The target is the flagellar assembly factor FliW from Paenibacillus: MIQELDGKVIQLNGSLLGFGHLQEFSIHAVEGNRLFALLQSKEEEGVGFVVASPFSFFTSYTFEIAEEDKEAIDLLKPDDALILAIMTIKDPFNSSTMNLLAPIVVNIENMKGIQIVLPPKYEYQTRTSIAEGQLLKGGGVSC

The starting design is a 92-residue minibinder: GNPTFSRKFRLEIKADKEIGEDLAKIFRKWKEKGAVVPKAVVSITDSEYGTEDREAVRVLDAYVDKRRENGRDVYYLVLDLQEVTEEELKAQ

The predicted pose of the binder on its target:
């Protein structure tokens, strides 16, 4: 699914935490790459992120999207939602982290997106080591 | 001269082959677009506080290097990077 979005523009409209002045982000993927994409601000060239589907790294990752967040992006069907998580790439790679607390939800029918902060009951973290994902179901939280 | 004082540097990130190749493709795509990458995306080896560092780098090259260590193949994502000065970033 990420590869099919290559070159498209996501309307985040100020919902990206810490970057409330940025409206549009282009998403870039490459053929043969199923894991990663580049999310690049169209307004500020120096702002960009490596993103991935959190479900590729954490098979038990799950959450409900609040009604107000669905309304904000006109999300009518669950199948229209693409979930992206921002990564920080570290050496070695398996020490890299993923922000599971604040995923980006994209409605692929209209390309509207929103970064949401999940309720504390899920116990997700902003800097979750991807090494934990191969061994955990996503419910084991140490902070 | 002073422009040649701009920092070119290399990061090497140990990764399995497929992950390294996927990331190399993403960073090469970024290079082809002429865009810059915030330094917070790729942590400098001795710090995990990159999220507040708004400096950026230009990707000069990205590839996977296969090395032989202790009798087995080991793969590194190699990123050749150049610091983008605040002056250059603001001019964009």
């Amino acid at each position: 699914m990420i590869q099919e979005l290559d070159g498209k523009v996501i309307q985040l409209n100020g919902s990206l935490l810490g970057f409330g002045h940025l409206q549009e982000f282009s998403i870039h993927a490459v053929e043969g790459n199923r894991l990663f994409a580049l999310l690049q601000s169209k307004e500020e060239e120096g702002v960009g992120f490596v993103v991935a589907s959190p479900f590729s790294f954490f098979t038990s990752y799950t959450f409900e999207i609040a009604e107000e967040d669905k309304e904000a992006i006109d999300l009518l069907k669950p199948d229209d939602a693409l979930i992206l998580a921002i990564m920080t790439i570290k050496d070695p790679f398996n020490s890299s982290t993923m922000n599971l607390l604040a995923p980006i939800v994209v409605n692929i029918e209209n390309m509207k997106g929103i970064q949401i902060v999940l309720p504390p009951k899920y116990e997700y973290q902003t800097r979750t080591s991807i090494a934990e994902g191969q061994l955990l179901k996503g419910g084991g939280v140490s902070c | 001269g002073n422009p040649t004082f701009s920092r070119k540097f290399r990061l090497e990130i140990k990764a399995d082959k497929e992950i390294g190749e996927d990331l190399a493709k993403i960073f090469r795509k970024w290079k082809e677009k002429g865009a810059v990458v915030p330094k917070a995306v790729v942590s400098i080896t001795d710090s995990e506080y990159g999220t507040e560092d708004r400096e950026a780098v230009r990707v000069l090259d990205a590839y996977v290097d296969k090395r032989r260590e202790n009798g087995r193949d080991v793969y590194y994502l190699v990123l050749d990077l150049q610091e983008v000065t605040e002056e250059e970033l603001k001019a964009q």

The site is a largely hydrophobic surface of strands and loops. The binder's first helix lays I19, L23, I26 and W30 across target V30, F36, L38 and F93. Its first strand pairs with the backbone of target F93 through K14, and a loop pairs with target I89 through V41 and S43.

All structures and binding outcomes here are computed, and none is measured. Each variant is built on the best design so far, the template, and replaces it only by ranking higher.

If I26Y is applied to the binder, predicted binding goes down. I26, in the first helix, sits against target V30, F36 and A37. With tyrosine the complex cannot be modelled reliably, which suggests that the ring is too large for this space.

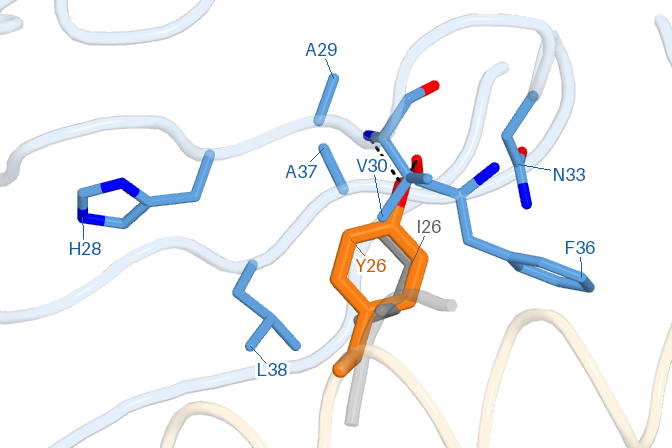
I26Y, with the old side chain gray, the new one orange, and target residues including V30, F36 and A37 blue. Each close-up shows one of several predicted models, with close polar atoms joined by dashes; the discussion ignores those that don't recur across predictions.

Predicted binding with V36L improves. Valine in this binder loop rests against target G46, while leucine only grazes Q40, E45 and G46. Longer reach may help, though such light contacts explain little. V36L enters the template.

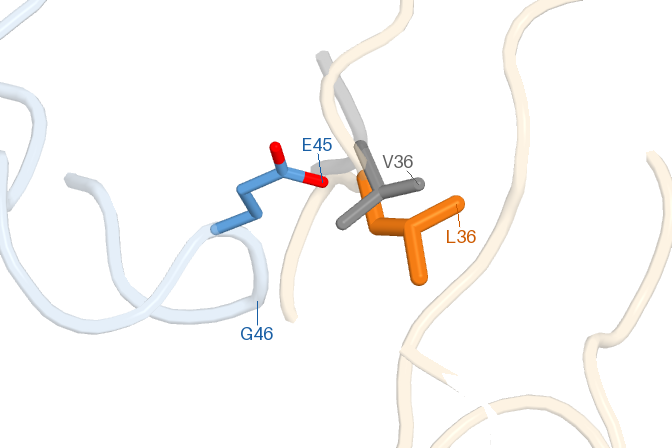
V36L beside target E45 and G46.

If K14I+S43G goes ahead, the template is expected to be matched, so it stays. Isoleucine keeps the strand's hydrogen bonds to target D91 and F93, which need only its backbone. Glycine gives up the loop's bond to target I89 and contact with K90, at no evident net cost.

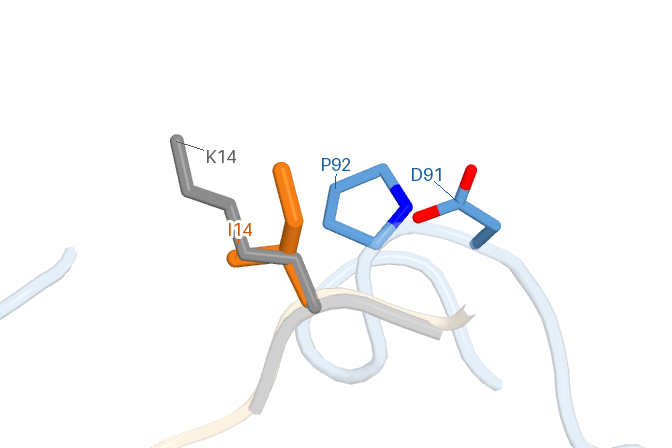
K14I beside target D91 and P92.

Set against the template, K25Q+V42I is predicted to bind better. Helix position 25 still touches target V30 but trades a hydrogen bond to the E31 backbone for one to N33. Loop position 42 skims target I89 before and after, and binder L36 gains contact with target E45. Either swap could be responsible, and both are kept.

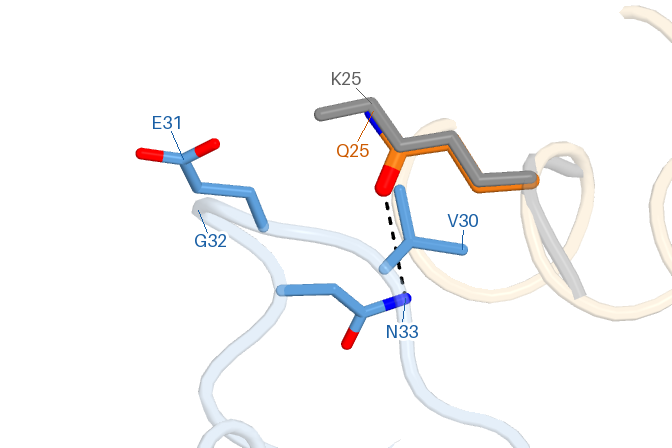
K25Q with target V30, E31 and N33.

Q25H+V41L on the target is a predicted impairment. Histidine stays against target V30 but loses the bond to N33. Leucine adds target F49 to its V50 contact, yet binder W30 parts from target G48 and binder A40 loses its bond to target T88. The bulkier side chain may be displacing its neighbours, but the swaps cannot be separated.

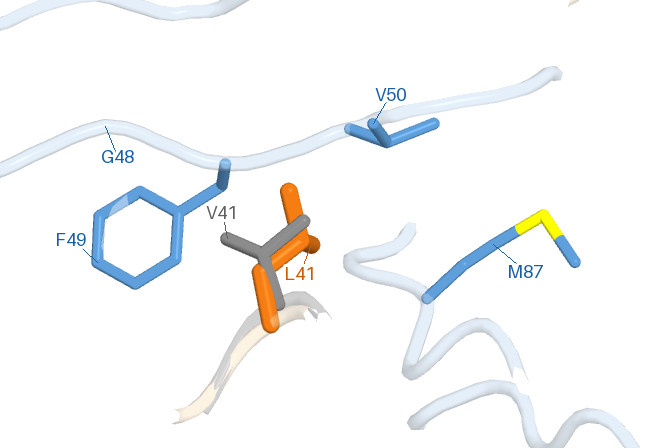
V41L among target G48, F49, V50 and M87.

If you make K29H, modelled binding goes down. The helix lysine leans on target H28, whereas histidine also hydrogen-bonds to it and reaches V30. Meanwhile binder Q25, K33 and L36 lose their respective links to target N33, H28 and E45. Those losses may outweigh the local gain.

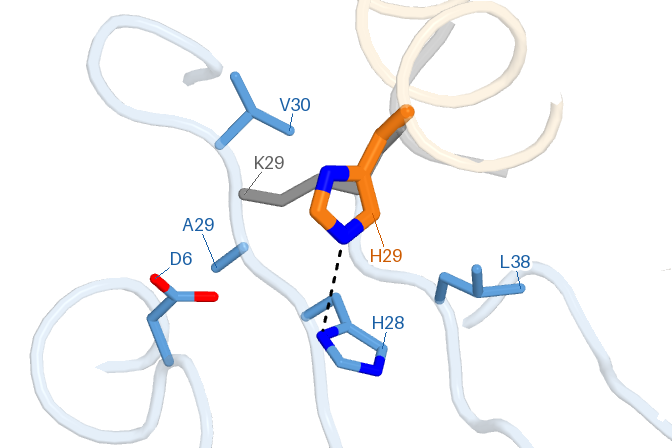
K29H with target H28, V30 and L38.

If I19W+V41A is applied, predicted binding falls sharply. Tryptophan meets the same target rings as isoleucine, F36 and F93, and may crowd them. Alanine preserves the backbone bond to target I89 but no longer reaches V50. Overfilling one spot, underfilling the other, or both could account for the drop.

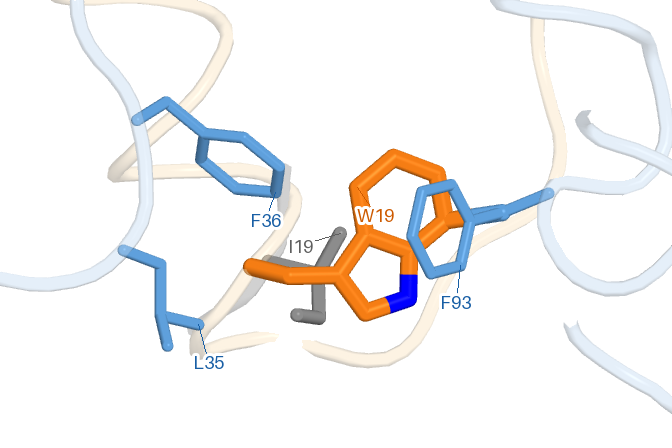
I19W with target L35, F36 and F93.

Computed binding with I13Y+P38T worsens greatly. In the template, strand residue I13 lies against target D91 and F93, and loop residue P38 against target G46, V47 and G48. The variant has no trustworthy placement. Tyrosine's bulk and the loss of proline's rigidity are both plausible causes.

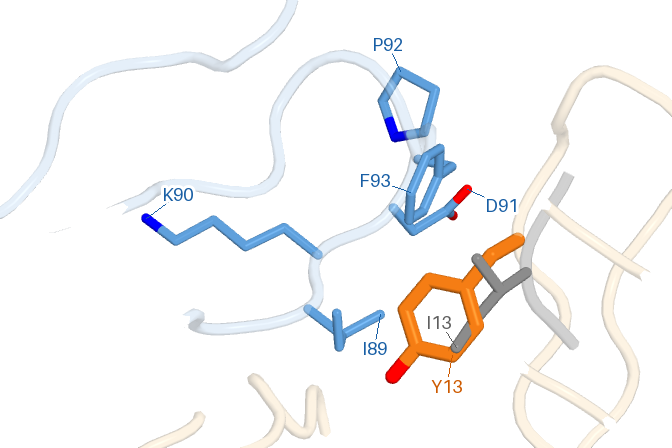
I13Y beside target residues I89 to F93.

If D16W goes ahead, the template is expected to remain the better binder. This loop aspartate has no lasting contact with the target, while tryptophan reaches target G139, outside the main site. A glycine probably offers too little surface to bury so large a ring.

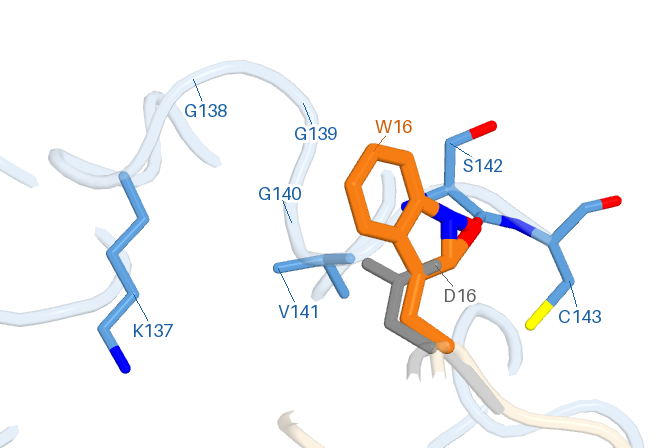
D16W near the target's tail around G139.

Compared with the template, I13V+L89F is predicted to be equivalent and is not kept. Valine retains target D91 and F93 and adds I89, so a smaller branched residue seems to fit the strand. In the binder's second helix, position 89 loses its faint touch on target G46.

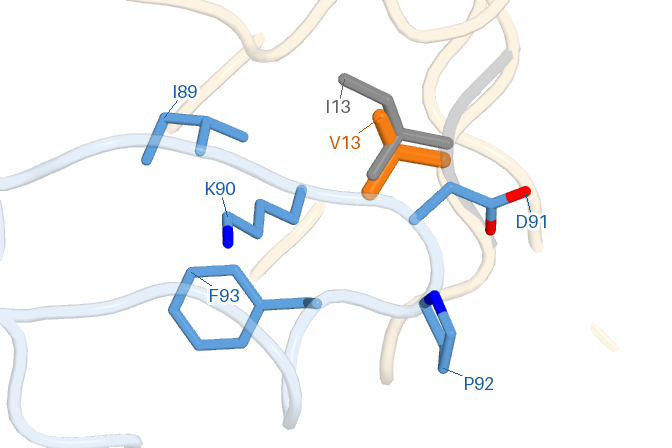
I13V with target I89, D91 and F93.

D22A+K29M on the target is a predicted wash, leaving the template unchanged. Alanine still touches target N33 and F36 but lacks the backbone hydrogen bond to N33. Methionine moves from target H28 to the hydrophobic V30 and L38, which may offset that loss.

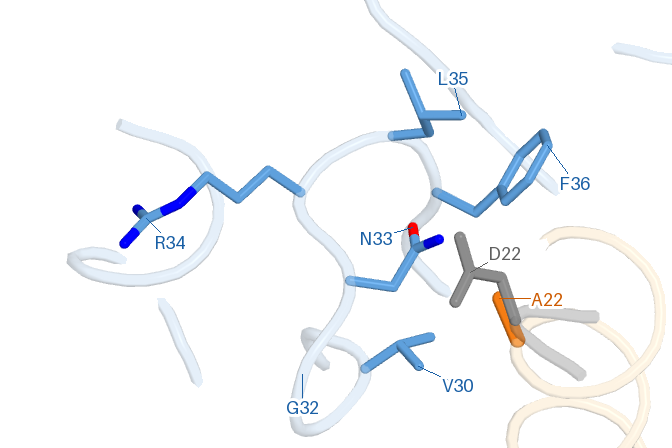
D22A with target N33 and F36.

If you make K33T, expected binding stays put, and so does the template. This helix position exchanges contact with target H28 for a hydrogen bond to Q40. Binder E18 gains a salt bridge to target R34, while binder W30 loses target V50. The changes appear to cancel.

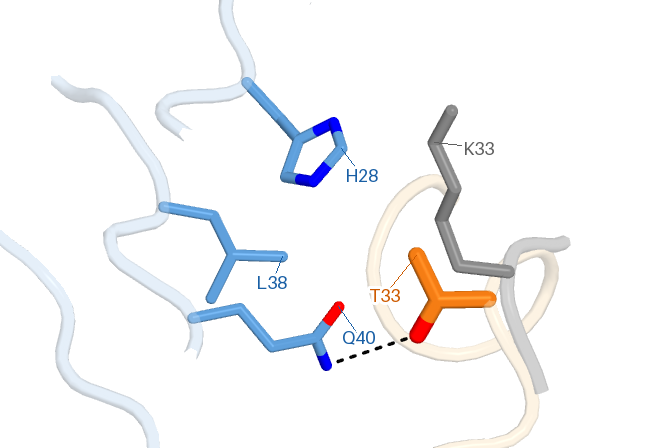
K33T with target H28, L38 and Q40.

If D22A+K31A is applied, computed binding goes down. Alanine at 22 again lacks the bond to target N33, and binder Q25 loses its own bond there. Position 31 makes no steady contact as either residue. Perhaps nothing compensates this time, or K31A affects the helix itself.

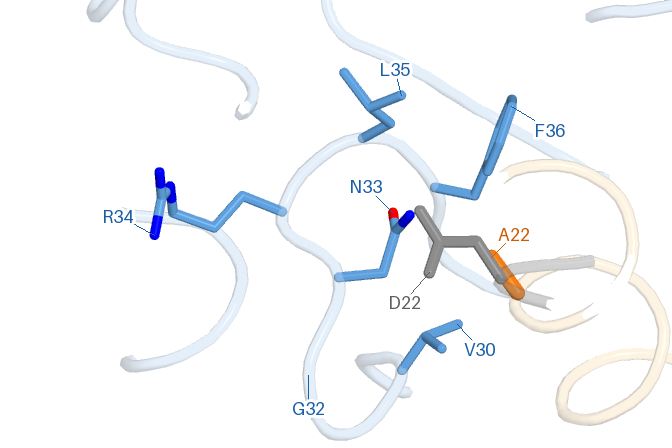
D22A beside target residues G32 to F36.

Predicted binding with Q92H holds, and the swap is not adopted. The binder's terminal glutamine touches target E45, whereas histidine finds no stable partner. That peripheral contact seems to contribute little.

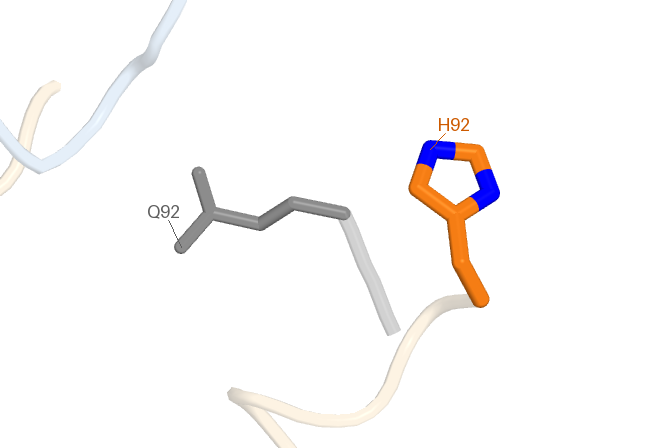
Q92H, with the old binder laid onto the new pose and no target residue near enough to draw.

If D22M+K33L goes ahead, the template is predicted to be outperformed. Methionine keeps the backbone bond to target N33 and extends its contacts from N33 and F36 to R34 and L35. A long, flexible nonpolar chain plausibly suits this loop. Leucine touches target H28 as lysine does, and binder E18 gains a salt bridge to target R34. Both swaps are carried forward, with their shares of the gain unresolved.

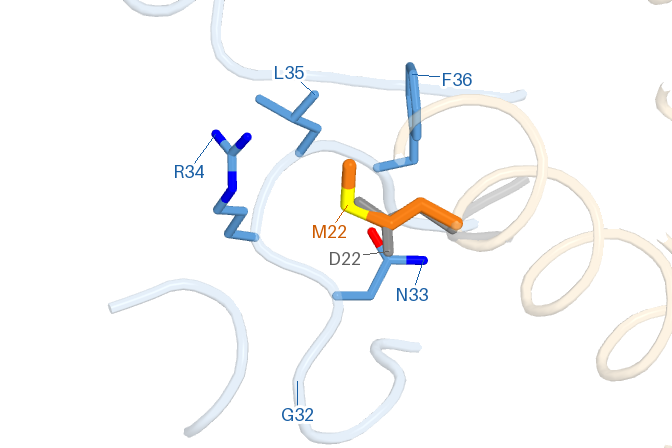
D22M with target N33, R34, L35 and F36.

Judged against this new template, L11R+S43G has better predicted binding. Strand residue L11 makes no steady target contact, but arginine brushes target I89 and D91, whose negative charge may attract it. Glycine again drops the backbone bond to target I89, while binder I13 gains target K90 and binder K29 gains target L38. The neutral result for K14I+S43G hints at a role for arginine, but neither swap is isolated. Both join the template.

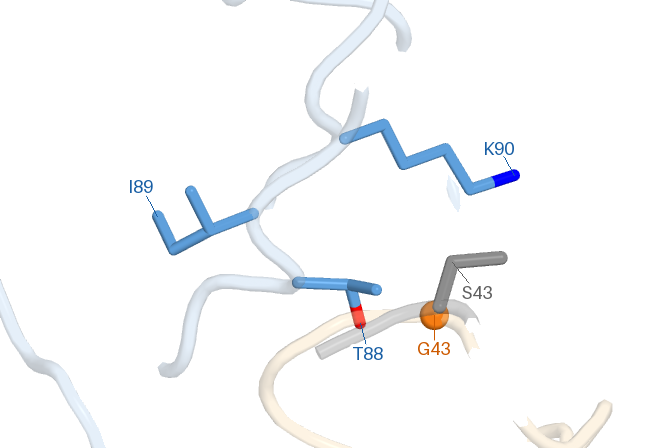
S43G with target T88, I89 and K90.

L36P+E55D on the target is a computed wash, so the template stands. Leucine forms a backbone bond with target E45 and touches G46. Proline, which has no amide hydrogen, simply rests against E45. Binder loop position 55 stays out of the interface. The contacts do not explain why the lost bond has no apparent cost.

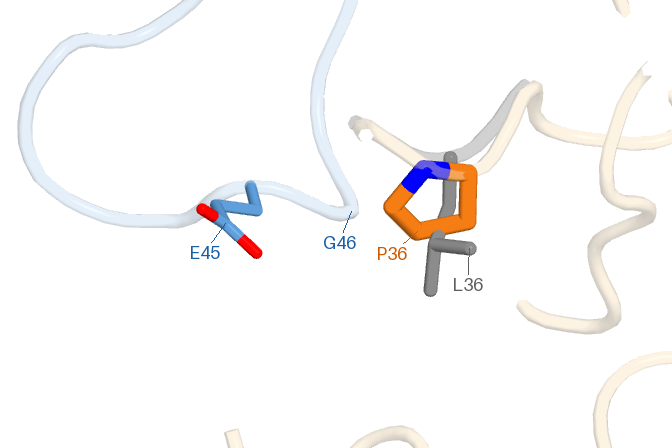
L36P beside target E45 and G46.

The best design carries L11R+D22M+K25Q+K33L+V36L+V42I+S43G, has a confidently modelled interface, and ranks far above the start in predicted binding: GNPTFSRKFRREIKADKEIGEMLAQIFRKWKELGALVPKAVIGITDSEYGTEDREAVRVLDAYVDKRRENGRDVYYLVLDLQEVTEEELKAQ

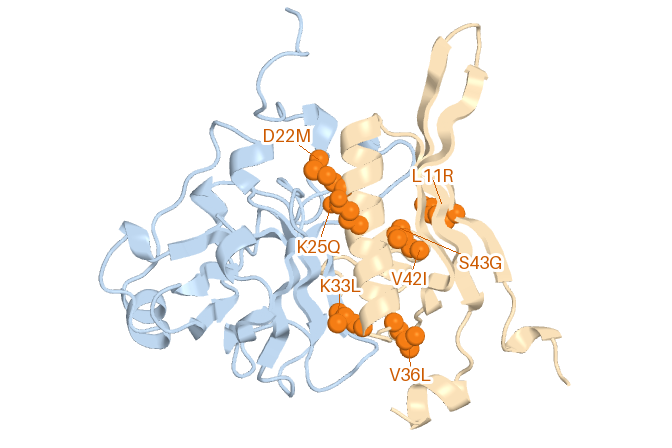
The final complex, with the target pale blue, the binder pale orange, and side chains that differ from the start as orange spheres.

For this target, the predictions favor a hydrophobic helix face. Binder I19, L23 and I26 gather around target F36, and binder W30 covers target L38 and G48 to V50 while bonding to Q40. Backbone pairing from binder K14 and V41 holds target F93 and I89. Compact branched side chains appear to suit binder positions 13, 19, 26 and 41, with proline retained at 38.

Around that core, the predictions favor leucine over valine at binder position 36, the only gain traced to a single swap. Methionine at 22 and glutamine at 25 beside target N33, and arginine at 11 near target D91, are favored together with their respective partners L33, I42 and G43.

The predictions argue against large aromatics at binder positions 16 and 26 and histidine at 29. On the weaker evidence of paired swaps, they also disfavor aromatics at 13 and 19, histidine at 25, threonine at 38, alanines at both 22 and 31, and either enlarging or shrinking V41.